The target is inositol-1-monophosphatase from green plants: MAENDSLPEFLTIAVDAAKKAGEIIRKGFYQTKHVEHKGQVDLVTETDKACEDLIFNHLRQHFPKHKFIGEETTAACGATELTDGATWIVDPLDGTTNFVHGFPFVCVSIGLTIGKVPKVGVVYNPIMDELFTGIHGKGAFLNGKPIKVSSQSELVKSLLVTEVLMHLKYLIS

The starting binder is a nanobody, numbered sequentially along its chain: QVQLQESGGGLVQAGGSLRLSCAASGSISSARSITWYRQAPGKQREWVATMLPSGIILYASSVEGRFTLSRDNAKNTVYLQMNSLKPEDTAVYYCNLSKDDESYWGQGTQVTVSS

The predicted pose of the binder on its target:
Amino acid sequence: MAENDSLPEFLTIAVDAAKKAGEIIRKGFYQTKHVEHKGQVDLVTETDKACEDLIFNHLRQHFPKHKFIGEETTAACGATELTDGATWIVDPLDGTTNFVHGFPFVCVSIGLTIGKVPKVGVVYNPIMDELFTGIHGKGAFLNGKPIKVSSQSELVKSLLVTEVLMHLKYLIS
Amino acid sequence: QVQLQESGGGLVQAGGSLRLSCAASGSISSARSITWYRQAPGKQREWVATMLPSGIILYASSVEGRFTLSRDNAKNTVYLQMNSLKPEDTAVYYCNLSKDDESYWGQGTQVTVSS
């Protein structure tokens, strides 16, 4: 896989995408107090799709030969098979129930697989400004500071940490 | 397939106003999102504003209160009213339409704000 030598660049571009999508999420999140509950559900769905569009446009601009799998793409097409090529897996708004109810545990998730093995992971909570990053074989970081993901049970205590762990275990394990 | 064409850019003094237009060759009423981006020379493309299908408009903090996004569905045209312009608003402005799981881009229009 020629792209393995480029993992730091891939991470940098993914972090930039996540932060840009995070601004959209933040703006949508704070709009929830200006709409009734029915409108809050529509807002989260619309914000989710707008973030997916931004992330894919950003990643495609930098990686036109890579493949992309998103929440909306999977729903629209049914089953989308993961291949051996460099593939970006995007969940543009994790924590939609929390978003609707104004709880700050929401995030955008971007992962890269090569050979069906997770190589890069980014999870960004734009409300709490928490950026989780990881490169296969180089550990995980929170806002640039090393962290250890020692067990799932220690991370289940918060919704954001649980969502991060489950997502990373799916994409990286 | 939808084609987009931006217009209304130009040279303006700081504090001035411009109205950008983005004309679409097809219906914009069913668009998943309508977004303006901008790109200054040597910089990455920056998100400016997005209109959601519900009509809620989200603005980047750098432009909120100064820019207003609107549309005219009958003319299949999107507008970006830019007030209180600053030199840092200088960029090529791009219209983006997300529709039917496709992303459509215009060619861009140059906005130059002199001090």

Every structure and every effect on binding here is a computer prediction, not a measurement.

The first step models Y59D, and it appears to enhance binding. In the binder's CDR2 loop, Y59 only grazes the target's K27, whereas aspartate makes a salt bridge and a backbone hydrogen bond with it. Placing a negative charge beside this lysine probably explains the gain, and Y59D joins the running best.

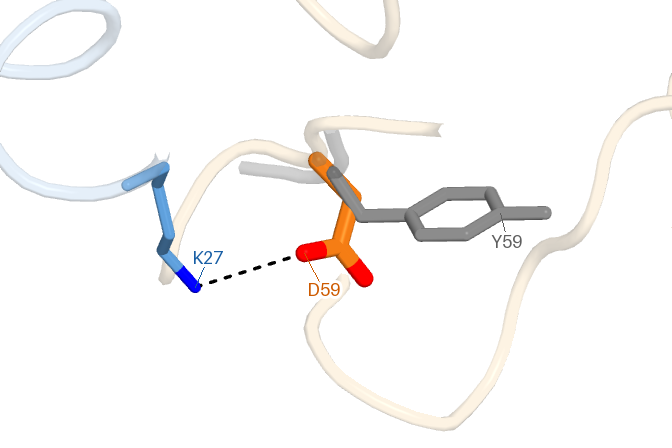
Y59D beside target K27, with the old side chain in gray, the new one in orange and the target in blue. In every panel, a dashed line is a polar contact in that particular model; the text follows the consensus of the predictions, so the two can differ.

The P53A change seems to do little to predicted binding. Proline and alanine at this CDR2 position both rest against the target's E46, so the proline ring looks dispensable. The running best keeps P53.

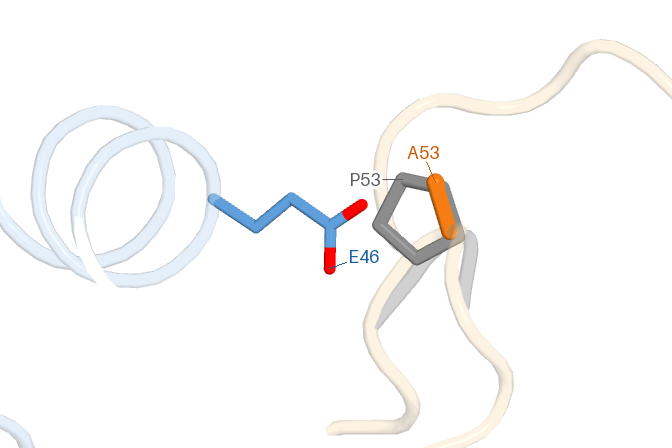
P53A beside target E46.

Next comes I56Q, a predicted regression from the running best. In CDR2, I56 lies against the target's Q31 and L43. Glutamine hydrogen-bonds to Q31 but gives up L43, and the polar bond apparently cannot repay the lost hydrophobic contact.

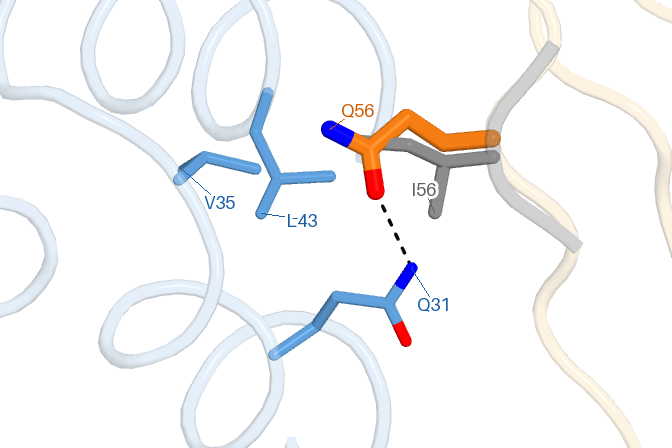
I56Q with target Q31, V35 and L43.

Should L58Q be adopted, the target is expected to be held far more weakly. L58, also in CDR2, nestles against the target's K27 and G28, and with glutamine the binder can no longer be placed reliably. A lysine's hydrocarbon stem and a glycine plausibly make a better seat for a nonpolar side chain.

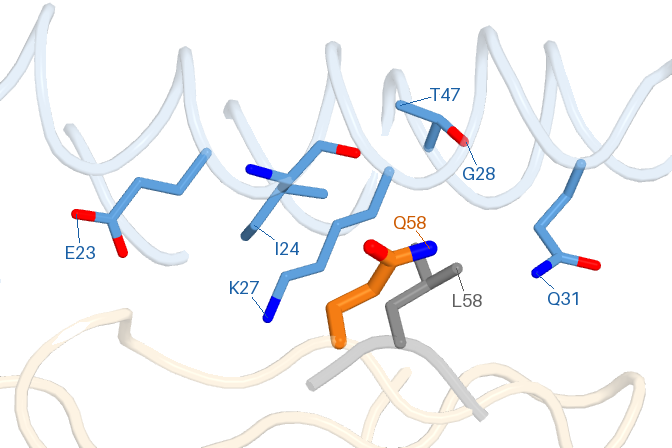
L58Q with nearby target residues, including I24, K27 and G28.

Modeling S33Y suggests poorer binding. In CDR1, S33 hydrogen-bonds to the target's D53. Tyrosine trades that bond for contact with target E46, K49 and A50, while the binder's neighboring R32 loses its hold on target K49 and E52. The large ring seems to disturb more than it adds.

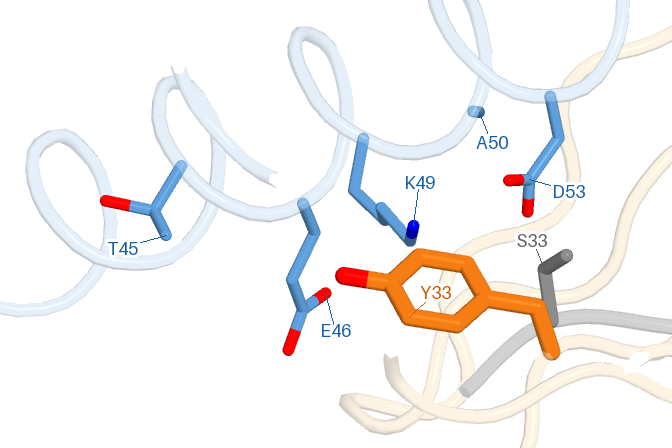
S33Y with target E46, K49, A50 and D53.

The computed affinity of the D59W variant comes out far behind the running best. Tryptophan removes the charge that pairs with the target's K27, and no dependable bound arrangement emerges. Both the lost charge and the added bulk could contribute.

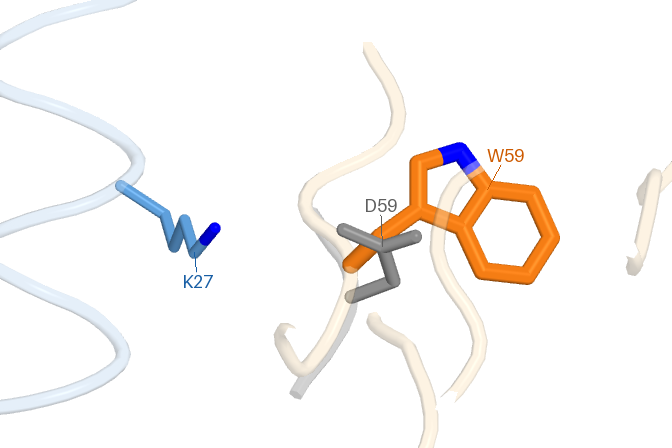
D59W beside target K27.

The mutation modeled in this step is L58F, and it appears to impair binding. Phenylalanine keeps leucine's contacts with target K27 and G28 and also reaches I24. Elsewhere, binder Y37 and Q44 gain hydrogen bonds, but binder I56, E64 and S103 lose their links to target Q31, K27 and N57, respectively. The larger side chain may fit only by shifting the rest of the interface.

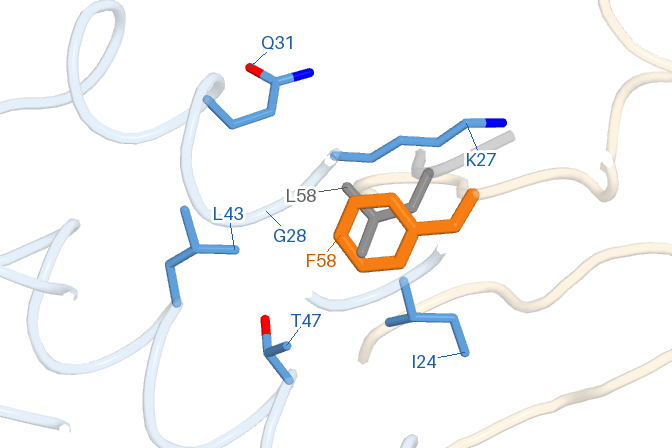
L58F with nearby target residues, including I24, K27 and G28.

The D59V+S98V pair seems to hurt predicted binding. V59 only brushes the target's K27, where aspartate forms a salt bridge. In CDR3, V98 touches the target's D53 without serine's hydrogen bond, and the binder's R32 also loses its salt bridge to target E52. Each valine removes a polar partner from a charged residue, so either could be responsible.

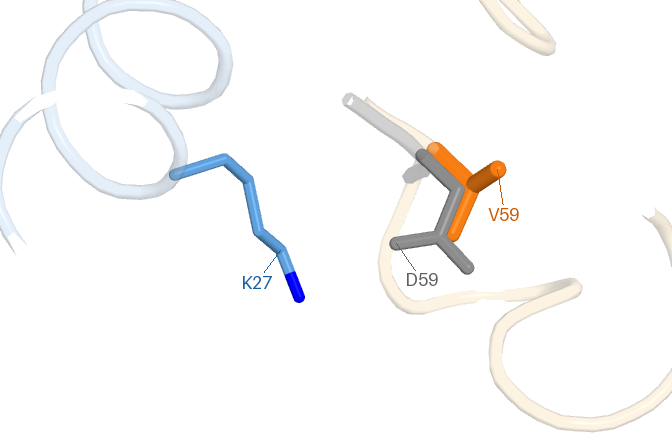
D59V, one mutation of the pair, beside target K27.

For S33I+L58F, the prediction is a large regression from the running best. The complex is too uncertain for its contacts to be read. L58F alone does less harm, which suggests that isoleucine adds to the damage, perhaps because it lacks the hydroxyl that S33 offers the target's D53.

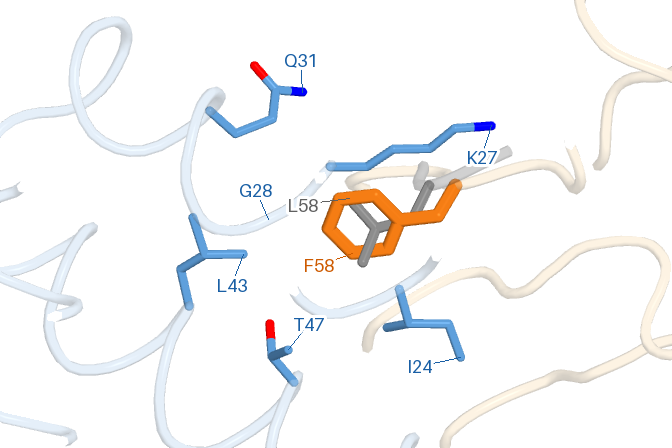
L58F, one mutation of the pair, near target I24, K27 and G28.

With D101G adopted, the target is expected to be held more tightly. Neither aspartate nor glycine at this CDR3 position makes lasting contact with the target, so the contacts do not explain the gain. Glycine might let the loop settle more comfortably, but that is a guess. The running best now carries Y59D+D101G.

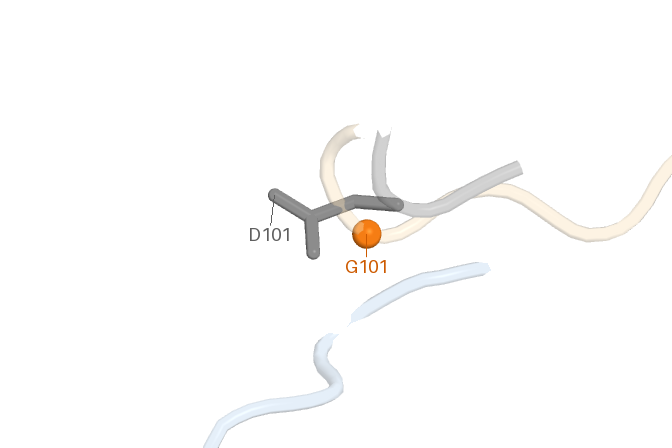
D101G, with no target residue close enough to draw.

Modeling S33K+S98Y suggests much poorer binding. Both binder serines hydrogen-bond to the target's D53, and with both replaced, the nanobody finds no convincing placement. Crowding around D53 is a plausible cause, though this step cannot separate the two mutations.

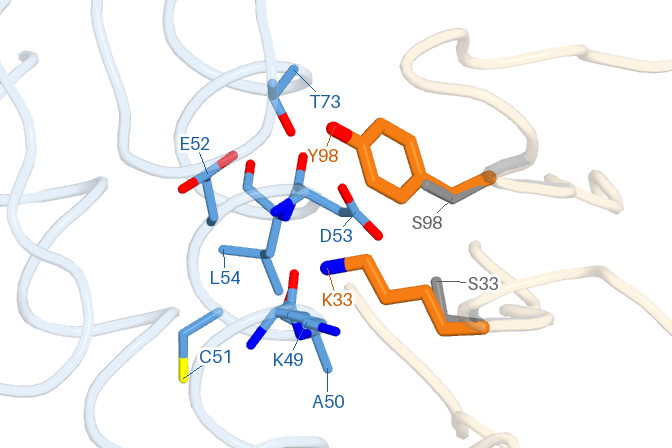
S33K+S98Y laid onto the earlier design's pose, near target K49, A50, D53 and L54.

Set against the running best, the predicted affinity of D59Q falls behind. Glutamine is polar but neutral, and it hardly reaches the target's K27. The binder's S61 picks up a hydrogen bond to that lysine, apparently too little to replace aspartate's salt bridge and backbone bond. Together with tyrosine, tryptophan and valine, this points to negative charge as what position 59 needs.

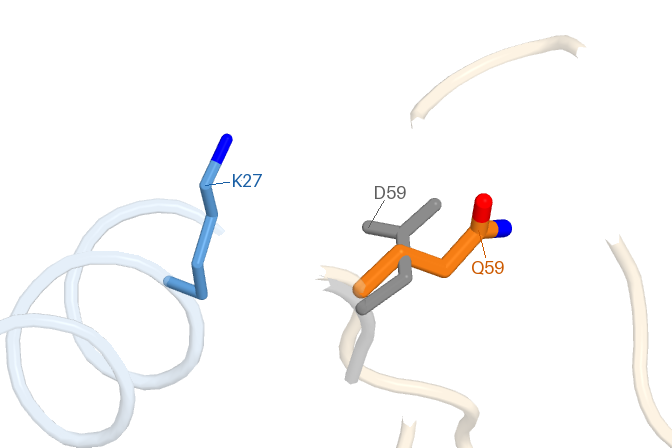
D59Q beside target K27.

Here the modeled change is S54Y+S98T, and it appears to impair binding severely. In the running best, S54 of CDR2 hydrogen-bonds to the target's E46, and S98 to its D53. The variant yields no trustworthy complex. Both replacements keep a hydroxyl, so size or geometry may be the trouble at one site or both.

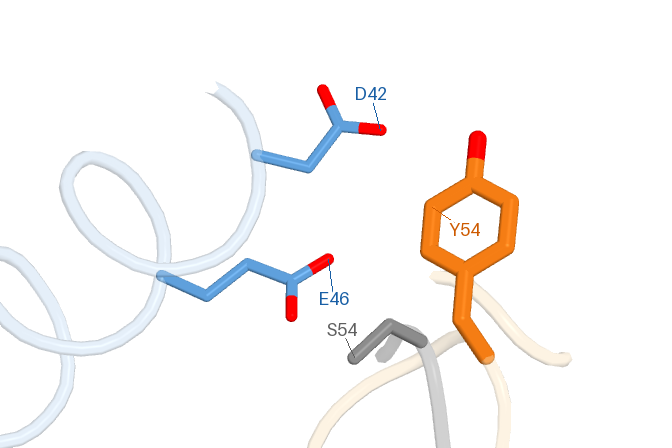
S54Y, with the variant laid onto the earlier design's pose, near target D42 and E46.

The S33T+P53A change seems to help predicted binding. Threonine keeps serine's hydrogen bond to the target's D53 and adds contact with its A50, a natural partner for an extra methyl group. The binder's A53 rests on target E46, as proline does. Since P53A alone makes little difference in an earlier design, threonine is the likelier source of the gain, although it is not tested alone. Both mutations join the running best.

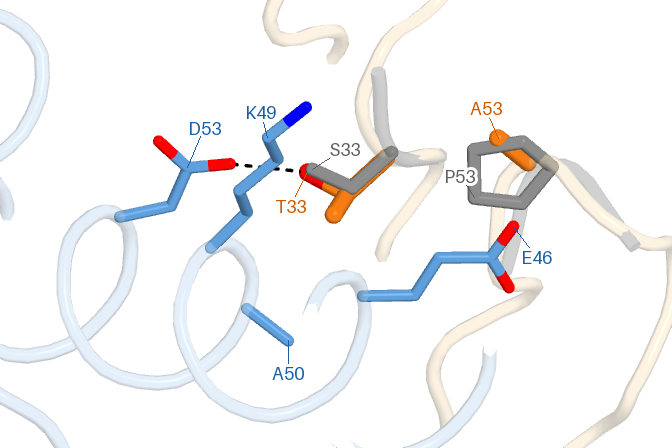
S33T+P53A with target E46, K49, A50 and D53.

S54H+S98A registers as a large predicted regression from the running best. H54 keeps the hydrogen bonds to target E46 and adds contact with target D42, while A98 cannot hydrogen-bond to target D53 and scarcely meets it. Elsewhere, binder A53 gains a backbone bond to target E46, and binder Q44 loses its bond to target K20. The missing hydroxyl at position 98 is a reasonable suspect, but histidine's bulk cannot be ruled out.

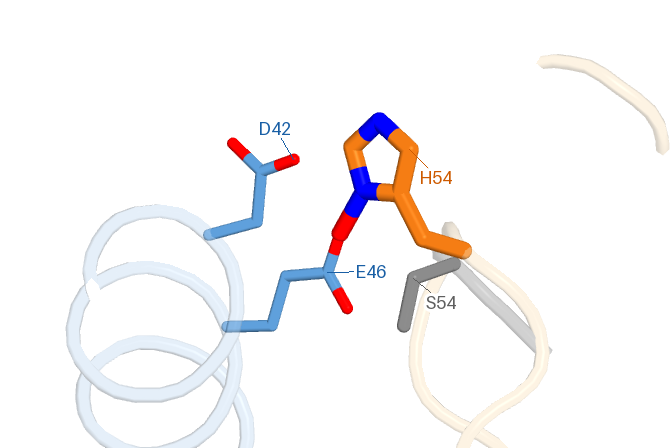
S54H, one mutation of the pair, near target D42 and E46.

Should T33K be adopted, the predicted hold on the target becomes far weaker. Threonine fits against the target's A50 and D53, whereas lysine leaves the binder's position unresolved. A positive charge near D53 sounds attractive, but the site probably lacks room for so long a side chain.

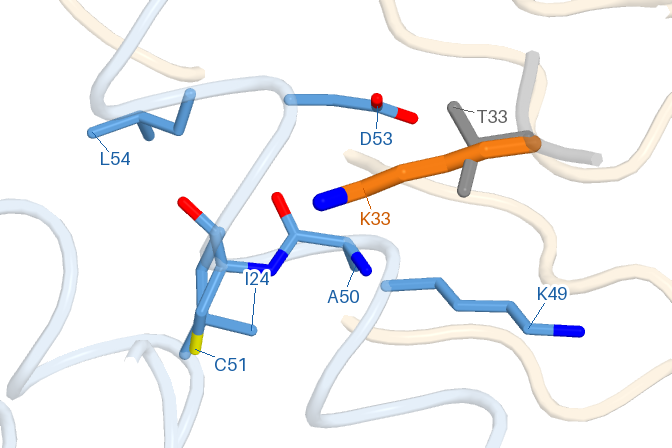
T33K laid onto the earlier design's pose, near target K49, A50 and D53.

Modeling R32K+I56V suggests much poorer binding. In CDR1, R32 forms salt bridges with the target's E52, D53 and E72, lies along its K49 and hydrogen-bonds to that residue's backbone. Lysine retains only a glancing touch on K49, while the shorter V56 keeps target Q31 but loses L43. Arginine's broad guanidinium group can bridge partners in a way lysine's amine cannot, though both mutations may share the blame.

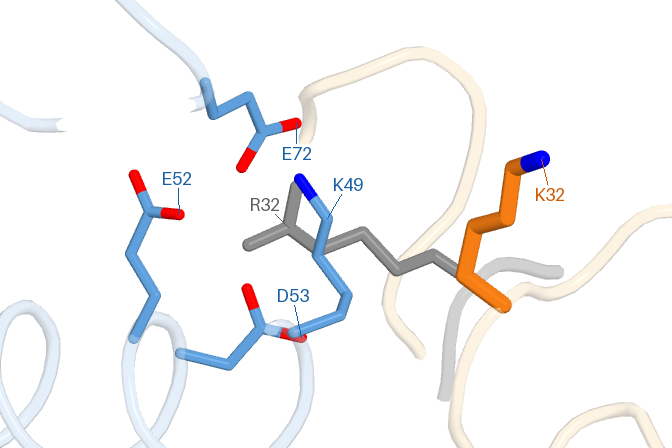
R32K, one mutation of the pair, with target K49, E52, D53 and E72.

The best design overall carries S33T+P53A+Y59D+D101G. It is predicted to bind far better than the starting nanobody, and its interface is modeled with confidence.

Its sequence is: QVQLQESGGGLVQAGGSLRLSCAASGSISSARTITWYRQAPGKQREWVATMLASGIILDASSVEGRFTLSRDNAKNTVYLQMNSLKPEDTAVYYCNLSKDGESYWGQGTQVTVSS

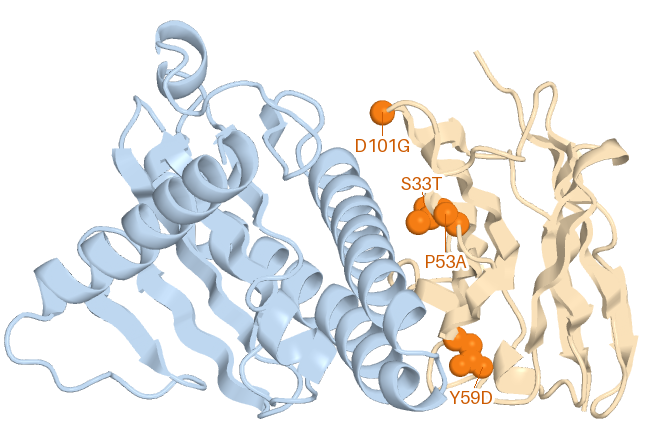
The final complex, with the target in pale blue, the binder in pale orange and the side chains that differ from the start as orange spheres.

The predictions favor a binder that meets this target's charged, largely helical face with closely fitted partners. Around the target's acidic E52, D53 and E72, that means arginine at binder position 32 and small hydroxyl side chains nearby: threonine at 33 and serine at 98. Another serine, at 54, serves target E46. The evidence for positions 32, 54 and 98 comes only from paired mutations, so it is less direct.

Around the target's K27, the predictions favor aspartate at binder position 59 and a medium-sized nonpolar leucine at 58, with isoleucine at 56 reaching target L43. Binder position 53 accepts proline or alanine, and glycine is preferred to aspartate at 101 despite making no steady contact. The framework's W47 and W105 add packing and its E64 a salt bridge, though none of these is varied. The changes to avoid, by these predictions, are long or bulky side chains at 33, glutamine at 56 or 58, phenylalanine at 58 and loss of the negative charge at 59.